Biochemist: This site on the ATP synthase epsilon chain from Planctomycetia has exposed hydrophobic side chains on its strands, with charged residues nearby. How does a minibinder cover the greasy surface while accommodating the charges?

The target sequence is: MAGISCIVVTPEDTILDEKADFVVVPLFDGELGIGANHSPMIGRLGYGELRLRTGGNVQRFYVDGGFVEVLGDTITVLTNQAVLTTEVDLEESRSQLAEANKLPIATAEQLEIRERRISQARGKIRLADRG

The starting binder is: SLLEMARELRDTTKDLTKKERSQLEKAIKAMEDYYNAGEKTEEGFKAVNKNLPALWRIYVRVERQ

A model of the two together, with the target as the first chain:
């Protein structure tokens, strides 16, 4: 059967290597849906939900930034981390947001880190709160 | 954009090693050649793609700080 291969890796592990009918990736500036025969591309990921549809089933992962490569019928997600959305802890994510809001802002580097941590926590909260 | 992100990563990361800086400059150059070209070729895409693993590893190292 024709389909697309979706491979999700972190520097330490291959998190997922499965076939899918359709994949939605969370680009930094919006979602992108990818089906078979999509044009080659490399994009920047945001902090959000990766979805894989296979028949009537949908698998959902939080991905923690990185890059997506689409080449042929293969999608490769290169990320900092990926976890099943059902394993994202809402209370832990809210705690992460509270801690991020306390981070120092005296330098440009500190502001960048703070904003990144806030975005990551908010991404997790949105996903955990839905399910 | 991807190119703008890579340039920002190069310009704002204070602890880049010589190897990391060289890798990042190669990735940026490949992207400049590809995205700024009048015609986007398969060879250009492959050059960007070849440099993606190094860019990704630098990105993750900085992300984890």

Structural biologist: Every structure and outcome I describe is computed, not measured. The binder mainly uses its third helix, helped by the first, to cover target Ile42, Phe67 and Leu78. Its C-terminal end lies near target Glu12, Arg116 and Arg117. Each variant is compared with the parent sequence, meaning the best design so far.

Biochemist: Evaluate binder tyrosine 35 to methionine with glutamine 65 to aspartate: better, worse or equivalent?

Structural biologist: A far worse binder, as predicted. Tyr35, in the second helix, only grazes target Ile42, while terminal Gln65 hydrogen-bonds through its backbone to target Arg117. The variant has no reliable placement, and those modest contacts don't explain why.

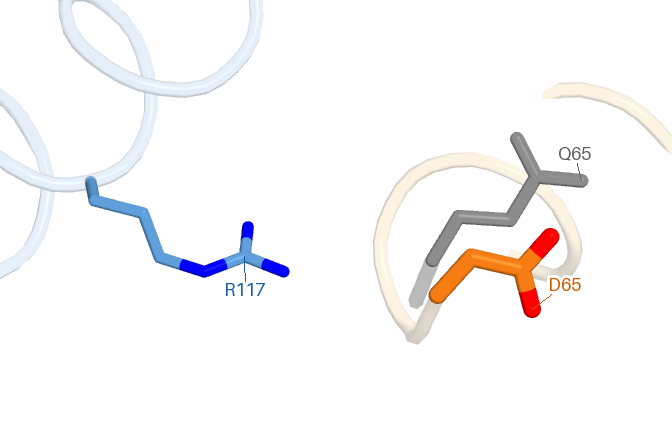
Glutamine 65 to aspartate beside target Arg117, with the old side chain gray, the new one orange and target residues blue. Throughout, dashed lines are the polar contacts of just the one model drawn; the discussion ignores those that don't recur across predictions.

Biochemist: Will leucine 2 to methionine with tyrosine 59 to arginine let the binder engage more strongly?

Structural biologist: No, much less strongly, the prediction says. Binder Leu2 rests on target Ile42 and Phe67, and Tyr59 on target Gly65, Gly66 and Phe67. No dependable complex emerges, and either substitution could be responsible.

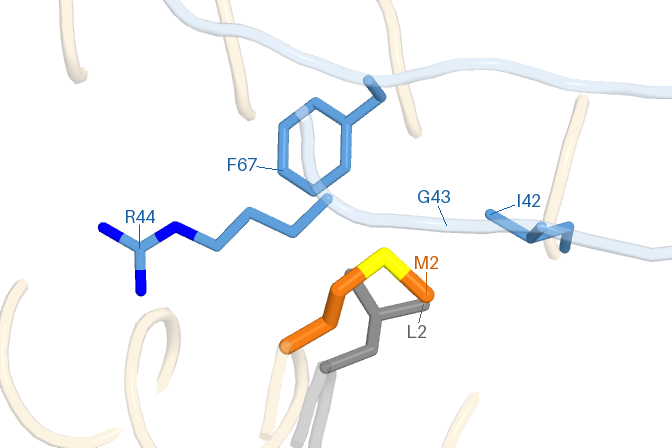
Leucine 2 to methionine near target Ile42, Arg44 and Phe67.

Biochemist: Characterise the effect of leucine 52 to tyrosine on binding.

Structural biologist: Very unfavourable: predicted binding suffers badly. Leu52, in the third helix, nestles among target Ile42, Phe67 and Leu78. The variant's position is uncertain, but I infer that a bulky ring with a hydroxyl fits this hydrophobic spot poorly.

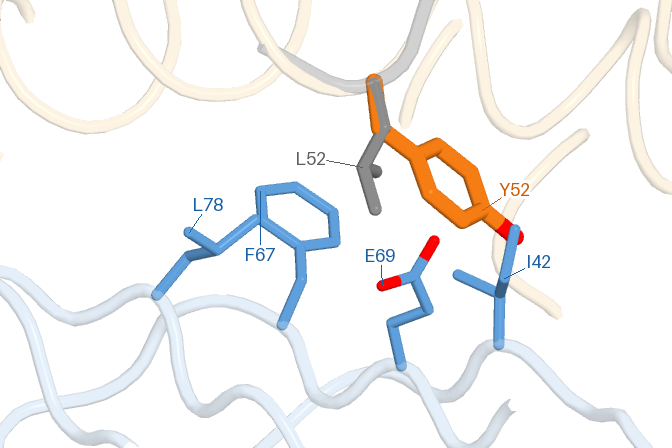
Leucine 52 to tyrosine, overlaid on the parent pose, with target Ile42, Phe67, Glu69 and Leu78.

Biochemist: Is glutamate 63 to threonine better, worse or equivalent?

Structural biologist: Far worse in the model. Binder Glu63 forms a salt bridge with target Arg116 and hydrogen bonds to target Tyr47 and Gln120. Threonine keeps no consistent contact, and the binder sits differently. Plausibly it is too short to reach those partners.

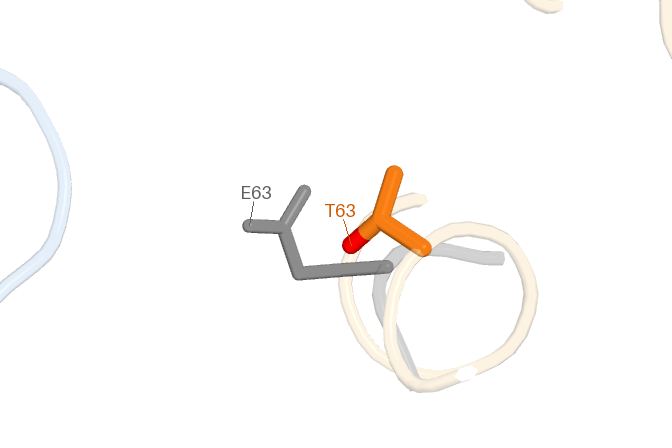
Glutamate 63 to threonine, with the parent overlaid on the new pose and no target residue close enough to draw.

Biochemist: Will leucine 52 to isoleucine strengthen engagement?

Structural biologist: No, it is predicted to weaken. Ile52 keeps target Ile42 but loses Phe67 and Leu78, and binder Asn49 replaces Val48 against target Ile42. Hydrophobicity alone seems insufficient: branching nearer the backbone apparently spoils the fit.

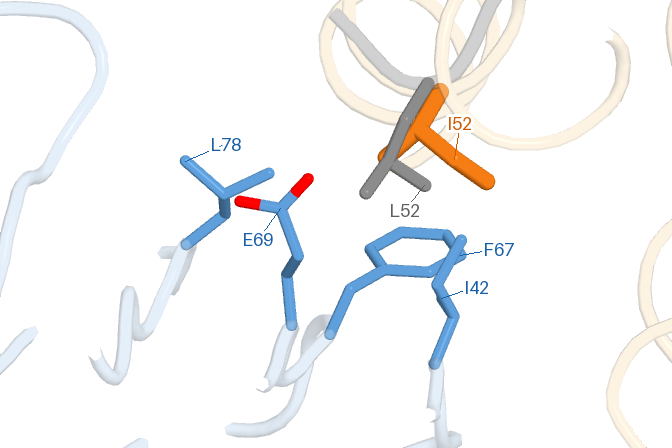
Leucine 52 to isoleucine among target Ile42, Phe67, Glu69 and Leu78.

Biochemist: What is the effect of arginine 64 to asparagine?

Structural biologist: Strongly unfavourable for computed binding. At the end of the third helix, Arg64 pairs with target Glu12 and hydrogen-bonds to both the backbone and side chain of target Asn80. The variant cannot be placed with confidence. Asparagine presumably lacks the necessary reach and charge.

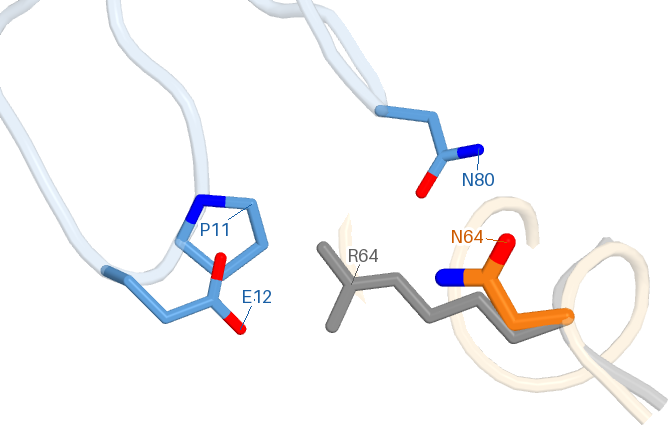
Arginine 64 to asparagine, overlaid on the parent pose, with target Pro11, Glu12 and Asn80.

Biochemist: Evaluate arginine 64 to leucine.

Structural biologist: A far worse binder by prediction, with no trustworthy arrangement. Leucine suits a helix, but its side chain can supply neither the salt bridge to target Glu12 nor the hydrogen bonds to Asn80, which probably explains the loss.

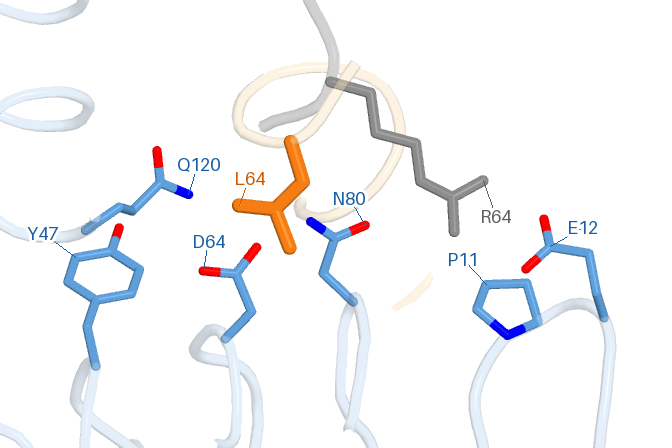
Arginine 64 to leucine, overlaid on the parent pose, with target residues including Glu12, Asp64 and Asn80.

Biochemist: Will tyrosine 59 to glutamine let the binder engage more strongly?

Structural biologist: Yes, more strongly in the prediction, and this becomes the parent sequence. Gln59, in the third helix, stays against target Phe67 but leaves Gly65 and Gly66. Binder Trp56 gains packing against target Thr79, and binder Asn49 against target Glu69. Binder Glu63 loses its packing with target Tyr47 and its bond to Gln120, but also escapes the like charge of target Asp64. Perhaps the slimmer side chain lets the helix settle better.

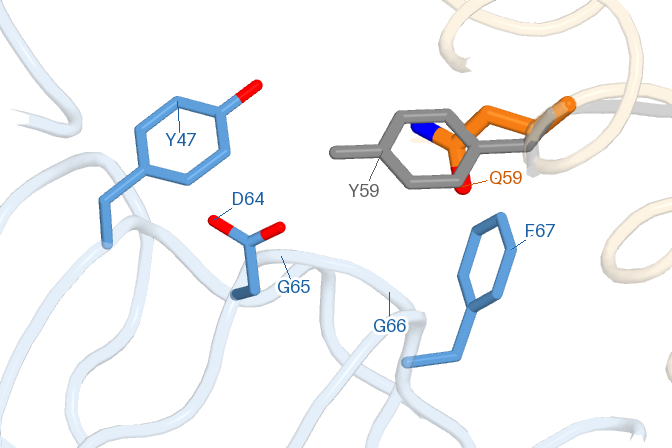
Tyrosine 59 to glutamine near target Tyr47, Asp64, Gly65, Gly66 and Phe67.

Biochemist: Characterise glutamate 63 to proline.

Structural biologist: Very unfavourable for modelled binding. Glu63 now leans against target Arg116, whereas the variant finds no convincing placement. Proline lacks a backbone amide hydrogen and may distort the helix beside binder Arg64.

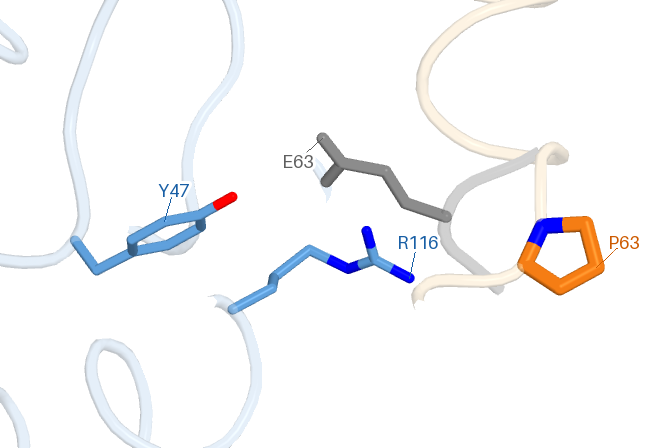
Glutamate 63 to proline, overlaid on the parent pose, with target Tyr47 and Arg116.

Biochemist: Phenylalanine 45 to arginine with glutamate 63 to isoleucine: better, worse or equivalent?

Structural biologist: Predicted to be far worse. Phe45, early in the third helix, covers target Pro40, Met41, Ile42 and Leu71. The binder shifts, with Arg45 pairing with target Asp17 near the like-charged Lys19, and Ile63 holding no stable contact. Binder Leu2 leaves target Ile42 and Phe67. A new salt bridge need not mean progress, though I cannot separate the two substitutions.

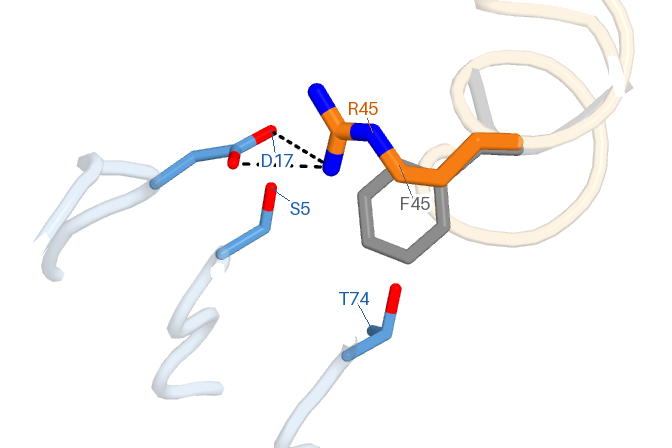
Phenylalanine 45 to arginine, with the parent overlaid on the new pose, near target Ser5, Asp17 and Thr74.

Biochemist: Will phenylalanine 45 to leucine with glutamate 63 to glutamine tighten binding?

Structural biologist: No, weaker binding is expected. Leu45 retains target Pro40 and Ile42 but loses Met41 and Leu71. Gln63 keeps target Arg116, touches Asn80 and hydrogen-bonds to Asp64. Lost hydrophobic coverage may outweigh those gains, but neither substitution is isolated.

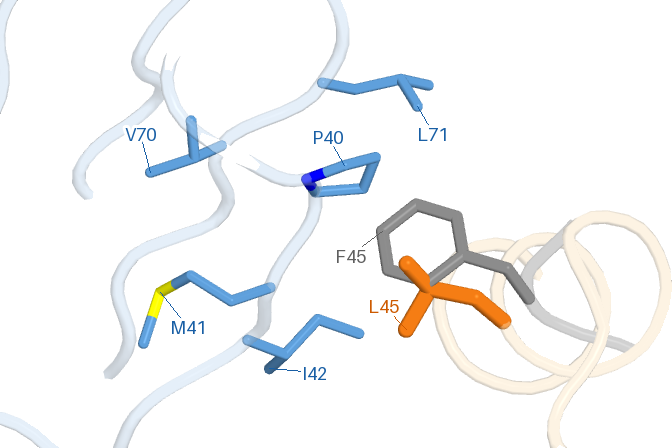
Phenylalanine 45 to leucine beside target Pro40, Met41, Ile42 and Leu71.

Biochemist: How do phenylalanine 45 to tyrosine and glutamine 59 to tyrosine together affect binding?

Structural biologist: Predicted binding suffers greatly. The binder shifts, and Tyr45 meets target Ser5 and Thr74 and hydrogen-bonds to Asp17. Tyr59 still touches target Phe67, but binder Leu2 no longer does. The hydroxyl at 45 may suit the original patch poorly, although restoring Tyr59 also undoes an improvement.

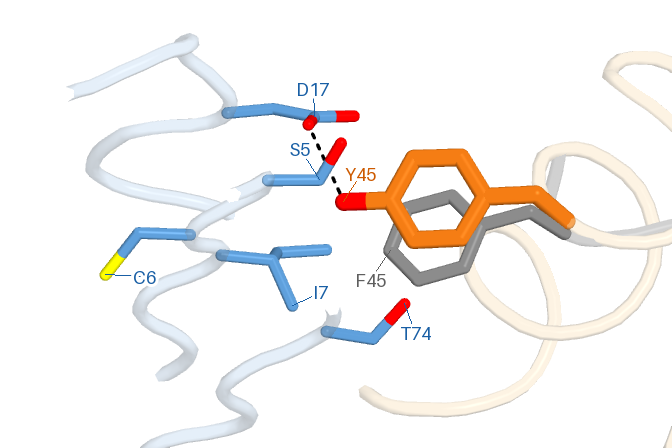
Phenylalanine 45 to tyrosine, with the parent overlaid on the new pose, near target Ser5, Asp17 and Thr74.

Biochemist: Evaluate leucine 55 to valine with glutamate 63 to aspartate.

Structural biologist: A worse binder, as modelled. Leu55, midway along the third helix, lies against target Phe67, which the shorter valine scarcely reaches. Binder Gln59 loses that ring too, and Arg64 loses packing with target Asn80. Asp63 makes a salt bridge to target Arg116, apparently too little to compensate. Either change could contribute.

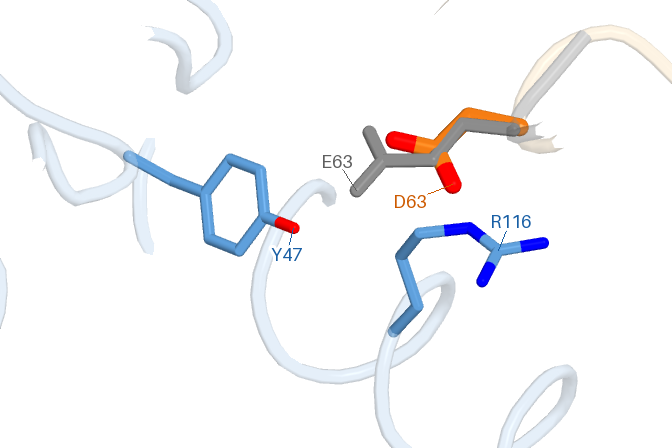
Glutamate 63 to aspartate beside target Tyr47 and Arg116.

Biochemist: Will glutamate 8 to asparagine with asparagine 49 to alanine make the binder engage more strongly?

Structural biologist: Yes, predicted binding is stronger, and both substitutions join the parent sequence. Glu8, in the first helix, sits near target Glu112, so neutral asparagine, which just brushes it, may relieve repulsion. Ala49 gives up asparagine's hydrogen bond to target Glu69 and only skims that residue and Ile42, but alanine generally stabilises helices. Neither can take the credit alone.

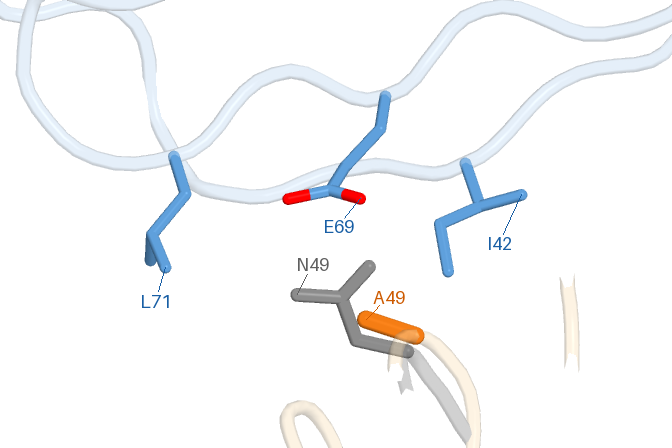
Asparagine 49 to alanine near target Ile42, Glu69 and Leu71.

Biochemist: Characterise arginine 64 to tyrosine.

Structural biologist: Highly unfavourable in the prediction, leaving the binder's position unresolved. Tyrosine is large and can hydrogen-bond, yet seemingly cannot replace a positively charged group that engages target Glu12 and Asn80 at once.

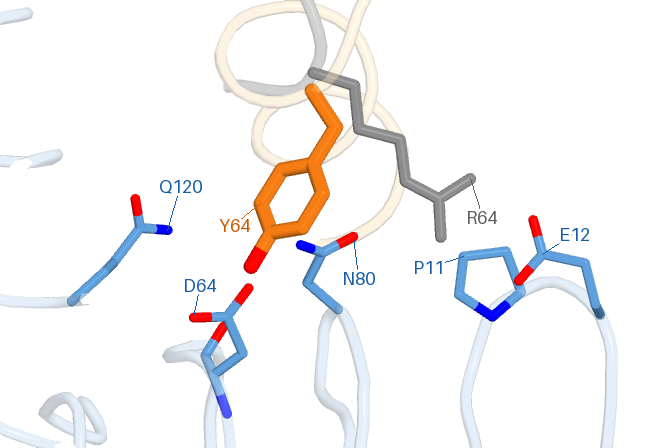
Arginine 64 to tyrosine, overlaid on the parent pose, with target residues including Pro11, Glu12 and Asn80.

Biochemist: Is phenylalanine 45 to glutamine with glutamate 63 to aspartate better, worse or equivalent?

Structural biologist: Computed to be far worse, with no credible complex. In the parent sequence, Phe45 covers target Pro40, Met41, Ile42, Glu69 and Leu71, and Glu63 touches target Arg116. Since Asp63 allows a defined complex alongside Val55, I suspect the polar replacement for the ring, without proof.

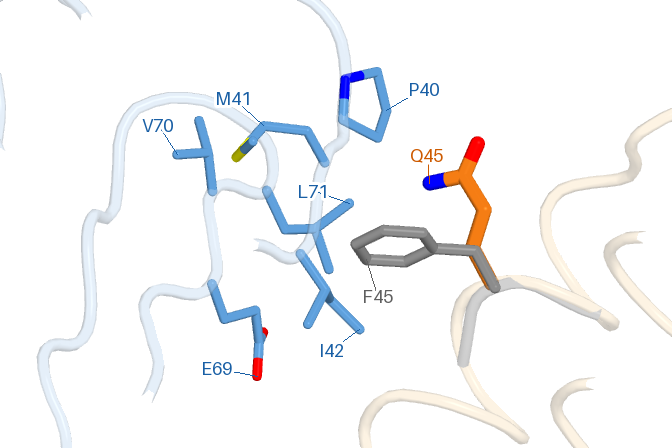
Phenylalanine 45 to glutamine, overlaid on the parent pose, with target Pro40, Met41, Ile42 and Leu71.

Biochemist: Will tryptophan 56 to methionine strengthen engagement?

Structural biologist: No, it is expected to be much weaker. Trp56, in the third helix, spans target Val9, Thr10, Pro11, Phe67, Leu78 and Thr79, and hydrogen-bonds to the Thr79 backbone. Methionine picks up target Gly66 and Asn80 but loses that bond and the stretch from Val9 to Pro11. Binder Leu52 also loses target Ile42 and Leu78. The broad, rigid indole probably helps seat its neighbours.

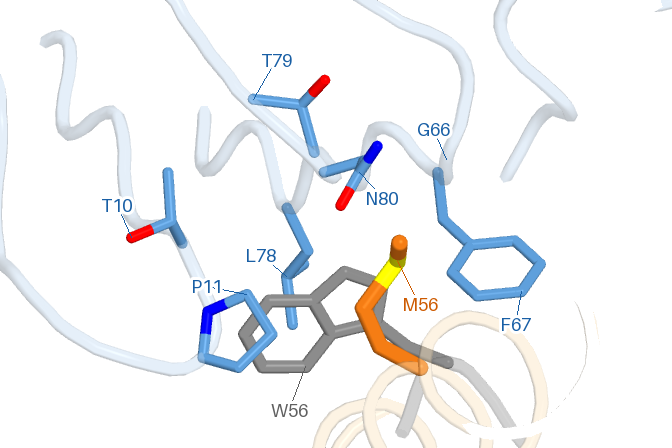
Tryptophan 56 to methionine among target Thr10, Pro11, Phe67, Leu78 and Thr79.

Biochemist: What is the effect of leucine 55 to glutamine?

Structural biologist: Very unfavourable: modelled binding falls sharply. Gln55 still touches target Phe67, although binder Gln59 loses it, and binder Leu2 gains target Arg44. These small changes hardly explain so large a loss, but burying an amide against the ring may be costly.

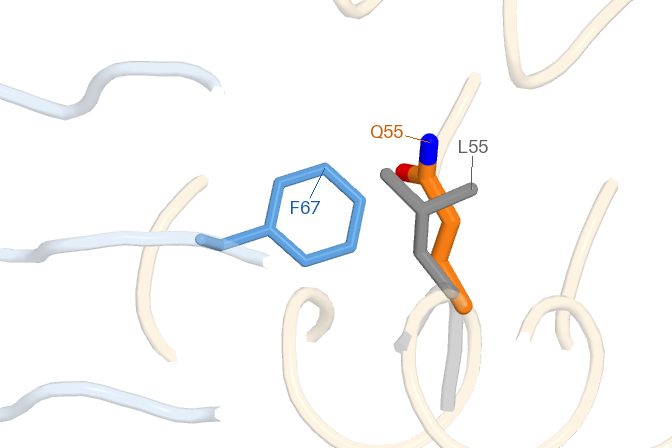
Leucine 55 to glutamine beside target Phe67.

Biochemist: Which design comes out best overall?

Structural biologist: The one carrying tyrosine 59 to glutamine, glutamate 8 to asparagine and asparagine 49 to alanine. It is predicted to bind better than the start, with a confidently modelled interface that also includes a salt bridge from binder Lys14 to target Glu109.

Its sequence is: SLLEMARNLRDTTKDLTKKERSQLEKAIKAMEDYYNAGEKTEEGFKAVAKNLPALWRIQVRVERQ

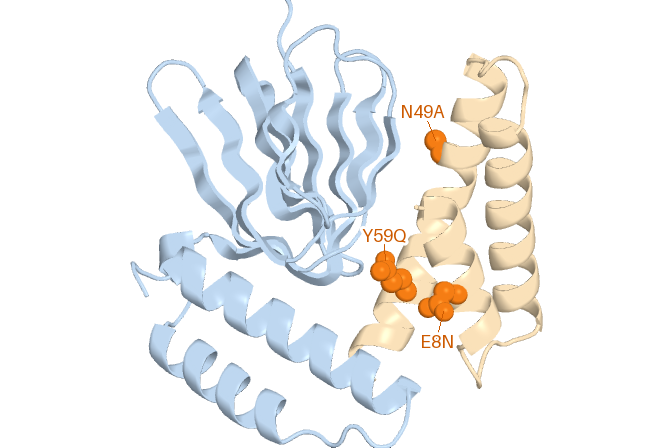
The whole final complex, with the target pale blue, the binder pale orange and side chains that differ from the start as orange spheres.

Biochemist: So what does this target want from a binder?

Structural biologist: The predictions favour a precisely shaped hydrophobic face over target Ile42, Phe67 and Leu78. On the binder, that means leucines at 52 and 55, tryptophan at 56 with its hydrogen bond to the target backbone, and probably phenylalanine at 45, where the evidence comes only from paired substitutions. Beside that face they favour arginine at 64 for target Glu12 and Asn80, glutamate at 63 near target Arg116, and glutamine over tyrosine at 59. Neutral Asn8 and small Ala49 are favoured as a pair.

They argue against extra bulk or altered branching at 52, a polar amide at 55, losing the indole at 56, threonine or proline at 63, and uncharged replacements at 64. A new salt bridge or hydrogen bond does not appear to repay lost hydrophobic packing here.